Reshaping a minibinder for a Thermoprotei OB domain

An arginine rises from a strand of the target, a transport-associated OB type 1 domain-containing protein from Thermoprotei. Its long stalk and charged tip lie among hydrophobic and acidic side chains, facing a 63-residue minibinder. All structures and binding effects here are computed, not measured.

Target sequence: MPVRENIIDARFSGREVEFKVMGVNEPIRGLIDEVSRYEIGLRVKDKAYVIYRHAILTAKVEPTELHGFSAEQLNDTVINSEFIGSEIEIHLIDGSVVSGTLIKISKYEIGVKSGDEGLVIPKSSISYVVIVKTQ

Starting binder: NEEIIAAMVEEIDRLIRMLADGENKEEVIEELERLLDEAEKMEVSDSFSVYLLFAFRFVRRAQ

In silico complex, binder last:
Amino acid sequence: MPVRENIIDARFSGREVEFKVMGVNEPIRGLIDEVSRYEIGLRVKDKAYVIYRHAILTAKVEPTELHGFSAEQLNDTVINSEFIGSEIEIHLIDGSVVSGTLIKISKYEIGVKSGDEGLVIPKSSISYVVIVKTQ
Amino acid sequence: NEEIIAAMVEEIDRLIRMLADGENKEEVIEELERLLDEAEKMEVSDSFSVYLLFAFRFVRRAQ
Repeated sequence: MPVRENIIDARFSGREVEFKVMGVNEPIRGLIDEVSRYEIGLRVKDKAYVIYRHAILTAKVEPTELHGFSAEQLNDTVINSEFIGSEIEIHLIDGSVVSGTLIKISKYEIGVKSGDEGLVIPKSSISYVVIVKTQ
Repeated sequence: NEEIIAAMVEEIDRLIRMLADGENKEEVIEELERLLDEAEKMEVSDSFSVYLLFAFRFVRRAQ
């Protein structure tokens, strides 16, 4: 039998969920877009958010939504190579914010150009990202 | 302009919820594609363009 890794799986695509997230005072509520193994794409008003699962403190769902699992295999990430060159707003687990251009993605880190600086940011330090502009 | 975008977001989100619930799937996809095509013709902010990209990707995954 396959090991079930996540309760929030493909069944939650298109559902509204409220997340309490590390370093963020107010819950983030939106419509789930893409569910991946490590990240959740979320539509919040007219903006595109990507929440890192490790930063989720709670996800508020209806009790009936706790039943069942999807067998659908998930991509590992929402933010992948197609977003290289995008302008992003990175919200870190300490509550600070970094804005810049996504230059590089590795398994555990992202490389961002912020002004004249290059920043290497561990994914484990990120709470969520707002994708401001794509190429 | 902001008022029009907010109304479109509400309608797009409503249709996506209907699609996720499985109600009238073919009719909902047709309406959602029409609305998304209309939204693409508007002069929109960069952030709304990314929102629209996510919505188009959602529709493709639902088919």

The binder's first and third helices meet that arginine, Arg43, and its neighbours. Each mutant is built on, and compared with, the best design so far, initially the starting binder. Changes always refer to binder residues.

Mutant 1. Asp13Gln alters a contact with target Leu31, while Phe54Tyr adds a hydroxyl to a ring nestled among target Asp33, Arg43, Ala48, Phe83 and Ile131. The pair is expected to reduce affinity greatly and is dropped. No reliable pose emerges; perhaps the hydroxyl is costly to bury.

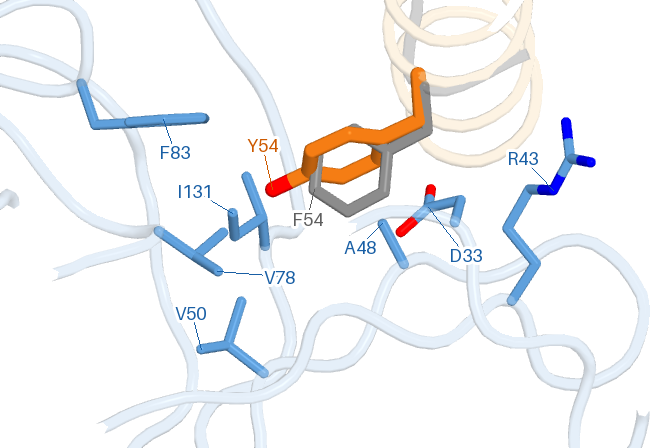
Phe54Tyr near target Asp33, Arg43, Phe83 and Ile131, with the old side chain gray, the new one orange and target residues blue. In every panel, a dashed line is a polar contact in that particular model; the description keeps to bonds found in a majority of the models.

Mutant 2. Val9Tyr enlarges a residue resting against the target loop at Lys45 and Asp46, and Asp13Ile removes the charge beside target Leu31. Predicted affinity falls, so neither is kept. The binding geometry is uncertain, though tyrosine may crowd the loop.

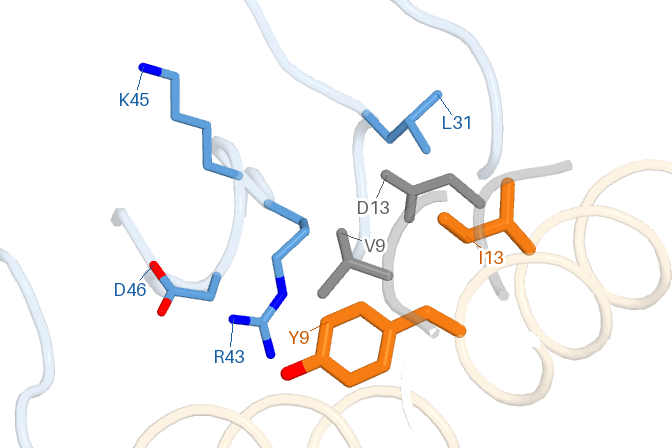
Val9Tyr and Asp13Ile with target Leu31, Arg43, Lys45 and Asp46.

Mutant 3. Asn24Asp affects a loop residue with no lasting target contact, and Asp46Gly removes a side chain lying against target Lys133. Expected affinity is about the same, and the starting binder stays. Glycine only grazes target Val132 and Lys133, suggesting that the aspartate contributes little.

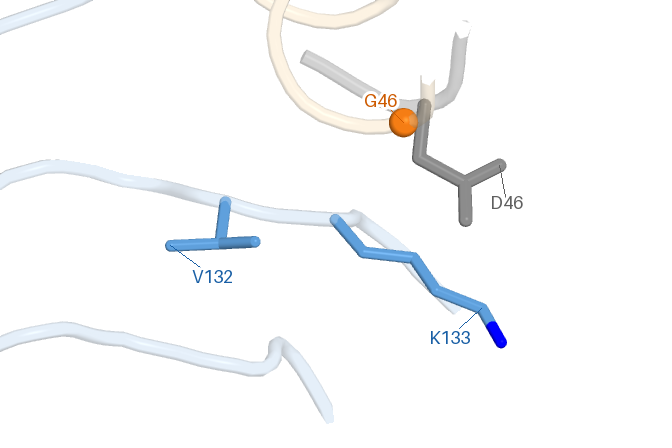
Asp46Gly beside target Val132 and Lys133.

Mutant 4. Asp13Tyr puts a ring next to target Leu31, and Arg57Glu reverses the charge of a residue salt-bridged to target Glu34. Together they are expected to reduce affinity sharply and are discarded. There is no dependable pose, but repulsion between the two glutamates is plausible.

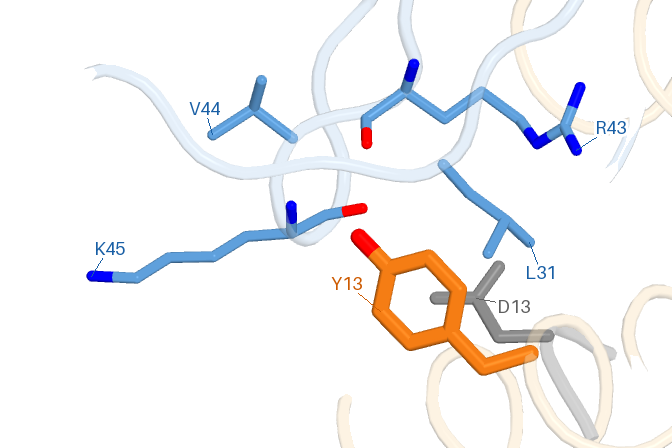
Asp13Tyr, laid onto the earlier pose, with target Leu31, Arg43 and Lys45.

Mutant 5. Asp46His changes the neighbour of target Lys133, while Phe54Leu replaces the ring touching target Phe83 and Ile131. The model predicts reduced affinity, and both are set aside. The new contacts are unclear; leucine may fill the space less completely.

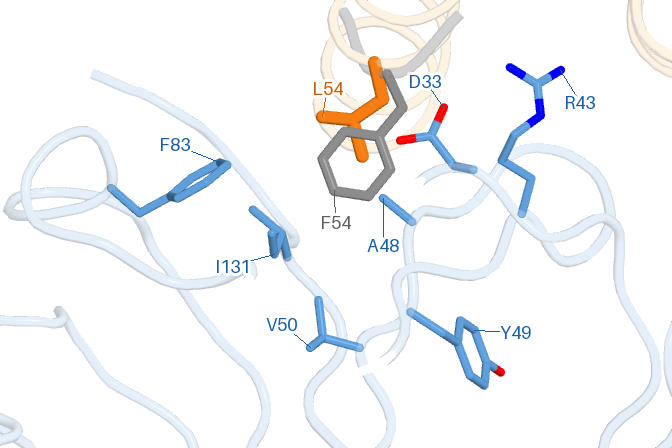
Phe54Leu among target Asp33, Ala48, Phe83 and Ile131.

Mutant 6. Val9Glu brings an acid to target Lys45 and Asp46, and Phe54Arg swaps the ring by target Ala48 and Ile131 for a base. A large predicted loss of affinity rules the pair out. The binder cannot be placed reliably, possibly because a charge fits poorly in that largely hydrophobic pocket.

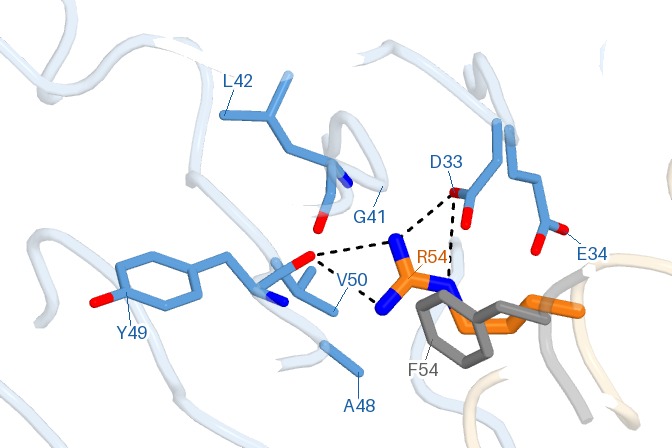
Phe54Arg with target Asp33, Glu34, Ala48 and Val50.

Mutant 7. Ile16Trp adds bulk against target Leu31 and Arg43, and Tyr51Asp replaces a ring lying on target Arg43 and Asp46. This is expected to reduce affinity greatly and is not kept. Crowding or loss of the ring could be responsible, but no trustworthy pose tells them apart.

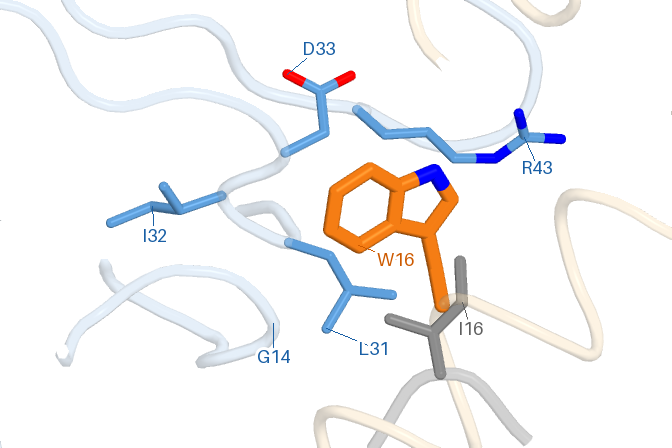
Ile16Trp near target Gly14, Leu31 and Arg43.

Mutant 8. Val9His, at the contact with target Lys45 and Asp46, accompanies Tyr51Asp, which takes the ring off target Arg43 and Asp46. Predicted affinity drops steeply, and the mutant is rejected. Its pose is unresolved, although the new aspartate could repel target Asp46.

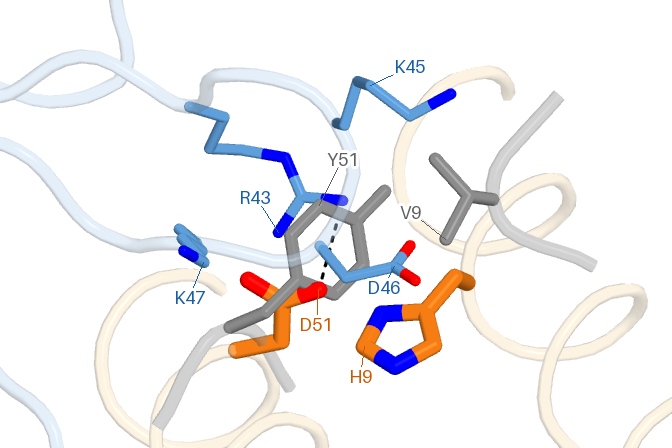
Tyr51Asp and Val9His with target Arg43, Lys45, Asp46 and Lys47.

Mutant 9. Asp13Glu lengthens the acid touching target Leu31, and Tyr51Glu replaces the ring on target Arg43 and Asp46. The combination is expected to reduce affinity greatly, leaving the starting binder in place. No clear pose forms; glutamate's extra reach probably cannot substitute for a flat aromatic face.

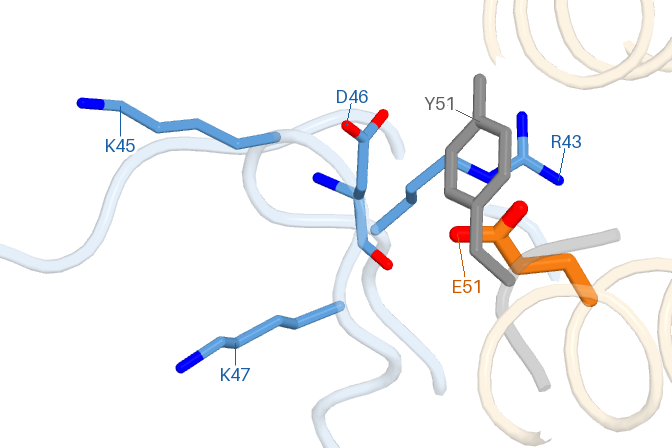
Tyr51Glu beside target Arg43, Lys45, Asp46 and Lys47.

Mutant 10. Val9Met extends the residue by target Lys45 and Asp46. Arg61Phe replaces an arginine that touches target Glu34 and grips target Asp33 by both side chain and backbone. Modelled affinity declines, and neither change survives. The pose is uncertain, but phenylalanine cannot supply that salt bridge or hydrogen bond, which may explain the loss.

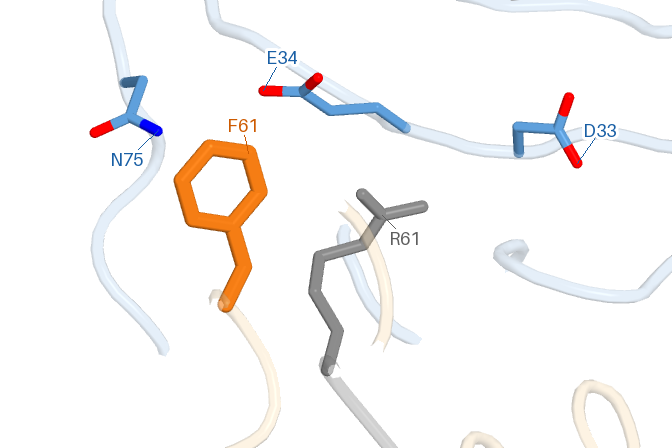
Arg61Phe with target Asp33, Glu34 and Asn75.

Mutant 11. Asp46Glu lengthens the acid against target Lys133, and Tyr51Phe removes the hydroxyl from the ring on target Arg43 and Asp46. The pair is expected to reduce affinity and is dropped. Glutamate gains a salt bridge to target Lys133 and the ring keeps its partners, so the contacts do not explain the result.

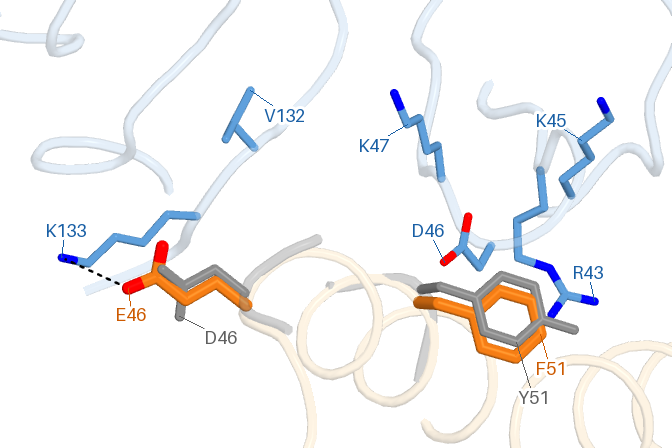
Tyr51Phe and Asp46Glu with target Arg43, Asp46 and Lys133.

Mutant 12. Val50Ala trims a residue touching target Ala48, Ile131, Lys133 and Thr134, alongside Tyr51Phe at target Arg43 and Asp46. This is expected to enhance affinity and becomes the best design so far. Alanine retains only target Ile131, while the ring also reaches target Lys45 and Lys47. Binder Ile5, Leu53 and Phe54 gain contacts with target Asp46, Phe83 and Gly41, respectively. The two smaller side chains may let the helix settle differently, though neither earns the credit alone.

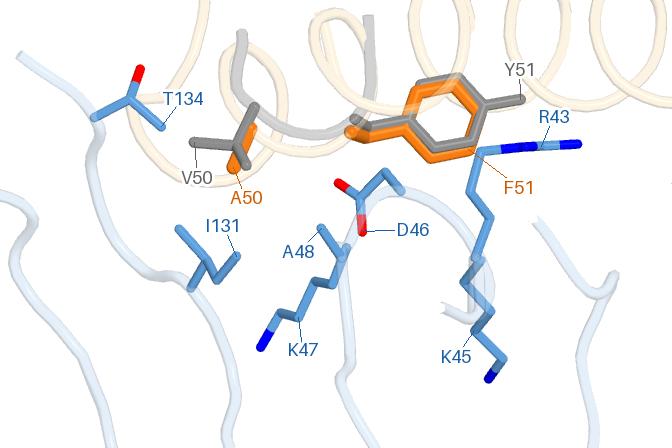
Tyr51Phe and Val50Ala with target Arg43, Lys45, Lys47 and Ile131.

Mutant 13. Asp13Asn neutralizes an acid that now forms a salt bridge with target Arg43, and Ile16Ser shrinks the residue against target Leu31 and Arg43. The changes are expected to enhance affinity greatly, and both are carried forward. Each new residue hydrogen-bonds to Arg43, and the asparagine touches Leu31, although binder Arg17 and Ala20 lose their target contacts. Two compact polar partners may suit the arginine's tip better than an acid and a hydrocarbon.

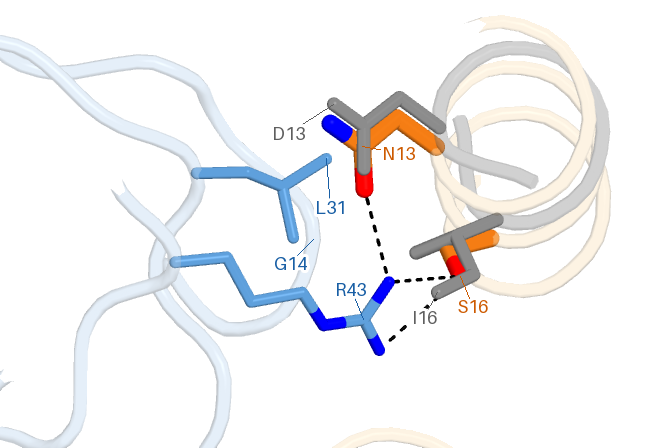
Ile16Ser and Asp13Asn with target Gly14, Leu31 and Arg43.

Mutant 14. Asp46Asn removes the charge beside target Lys133, and Phe56Arg alters a residue without a consistent target partner. Predicted affinity holds about level, so mutant 13 remains the best design so far. Asparagine keeps the lysine contact and arginine finds no steady partner, which likely leaves the interface much as it was.

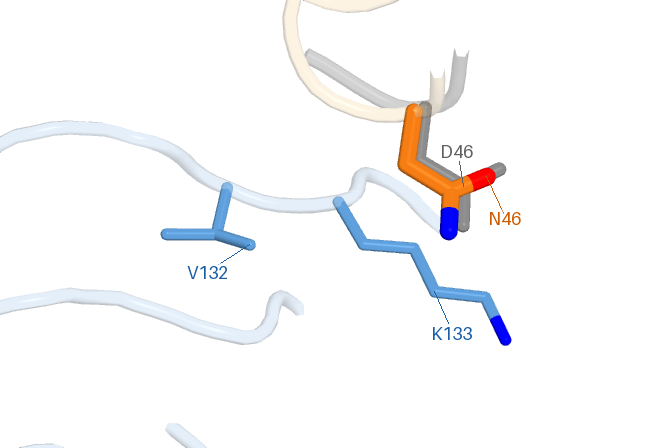
Asp46Asn next to target Val132 and Lys133.

Mutant 15. Ser16Gln lengthens a hydrogen-bond partner of target Arg43, while Phe51Glu replaces the ring spanning target Arg43 and Lys45 through Lys47. They are expected to reduce affinity sharply and are discarded. No convincing pose remains, but the result fits the earlier losses with acids at binder position 51.

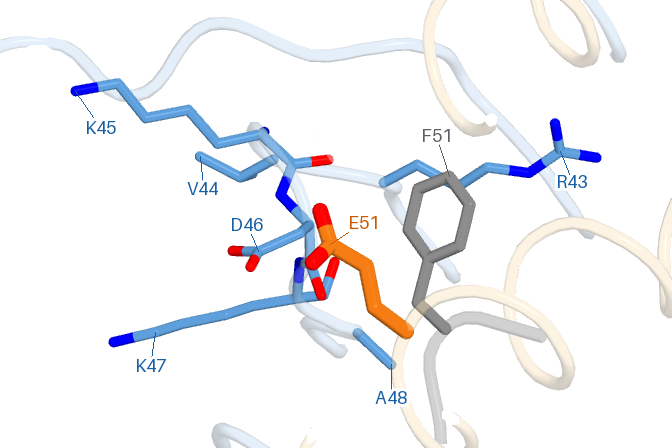
Phe51Glu, overlaid on the earlier pose, with target Arg43, Lys45, Asp46 and Lys47.

Mutant 16. Ser16Gln again replaces the serine bonded to target Arg43, and Phe54Trp enlarges the ring enclosed by target Asp33, Gly41, Leu42, Ala48, Val50, Phe83 and Ile131. Computed affinity is far lower, and neither is adopted. With the pose in doubt, a reasonable guess is that one or both side chains are too large.

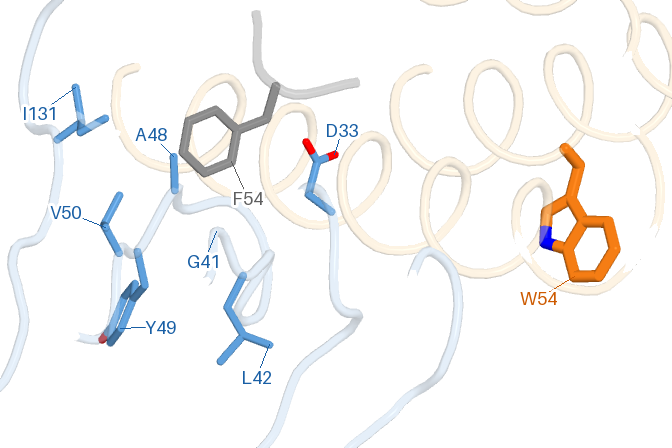
Phe54Trp, placed on the earlier pose, among target Gly41, Leu42, Ala48 and Ile131.

Mutant 17. Glu43Asp shortens a binder loop residue lacking a stable target contact, and Asp46Asn alters the neighbour of target Lys133. Affinity is expected to stay about the same, so neither is retained. The contacts at both positions are unchanged, again suggesting that the charge at binder position 46 is dispensable.

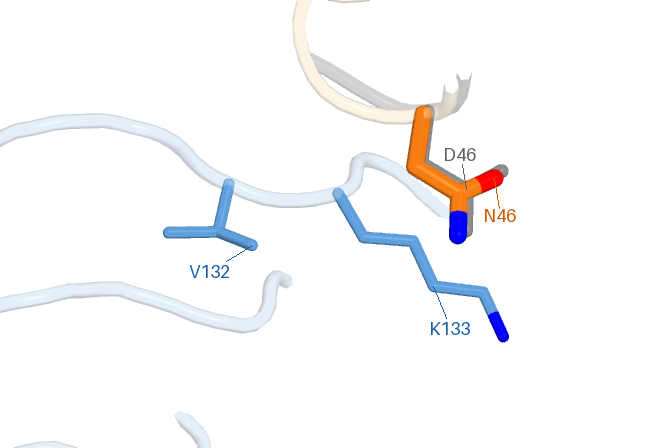
Asp46Asn with target Val132 and Lys133.

Mutant 18. Asp46Gly removes the side chain at target Lys133, and Ala50Val enlarges the residue touching target Ile131. Predicted affinity is essentially unchanged, and the pair is not kept. Glycine just brushes target Val132 and Lys133, while valine regains target Ala48, Lys133 and Thr134. Binder Leu53, Phe54 and Arg57 lose contact with target Thr134, Leu42 and Phe83, respectively, so gains and losses may cancel.

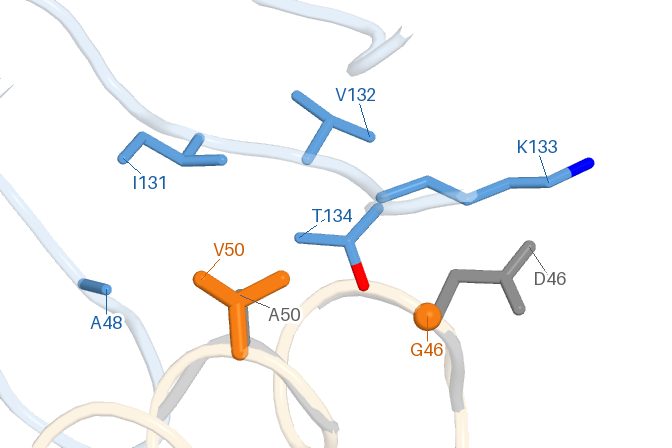
Ala50Val and Asp46Gly with target Ala48, Ile131, Lys133 and Thr134.

The best design overall is mutant 13, carrying Asp13Asn, Ile16Ser, Val50Ala and Tyr51Phe. Its interface is modelled with confidence, and its predicted affinity is far above that of the starting binder.

Final binder: NEEIIAAMVEEINRLSRMLADGENKEEVIEELERLLDEAEKMEVSDSFSAFLLFAFRFVRRAQ

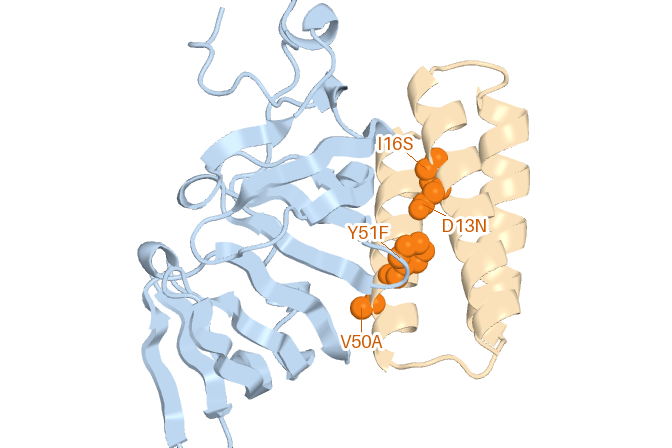
The final complex, with the target pale blue, the binder pale orange and the changed side chains as orange spheres.

The predictions favor phenylalanines at binder positions 51 and 54, one lying along target Arg43 and the adjoining loop, the other filling the pocket by target Ala48, Phe83 and Ile131. They also favor small, neutral hydrogen-bonding residues at binder positions 13 and 16, working as a pair around target Arg43. Binder Arg57 and Arg61 complement the acidic patch of target Asp33, Glu34 and Glu82, and binder Ser47 keeps a backbone hydrogen bond to target Val132. Binder position 46 tolerates glycine or asparagine, and position 50 appears to accept alanine or valine.

The predictions argue against acids at binder position 51, replacing Phe54, large residues at 16, and giving up either arginine at the acidic patch. Every replacement of binder Val9 also accompanies a predicted loss. Because all these changes come in pairs, each warning about a single position remains an inference.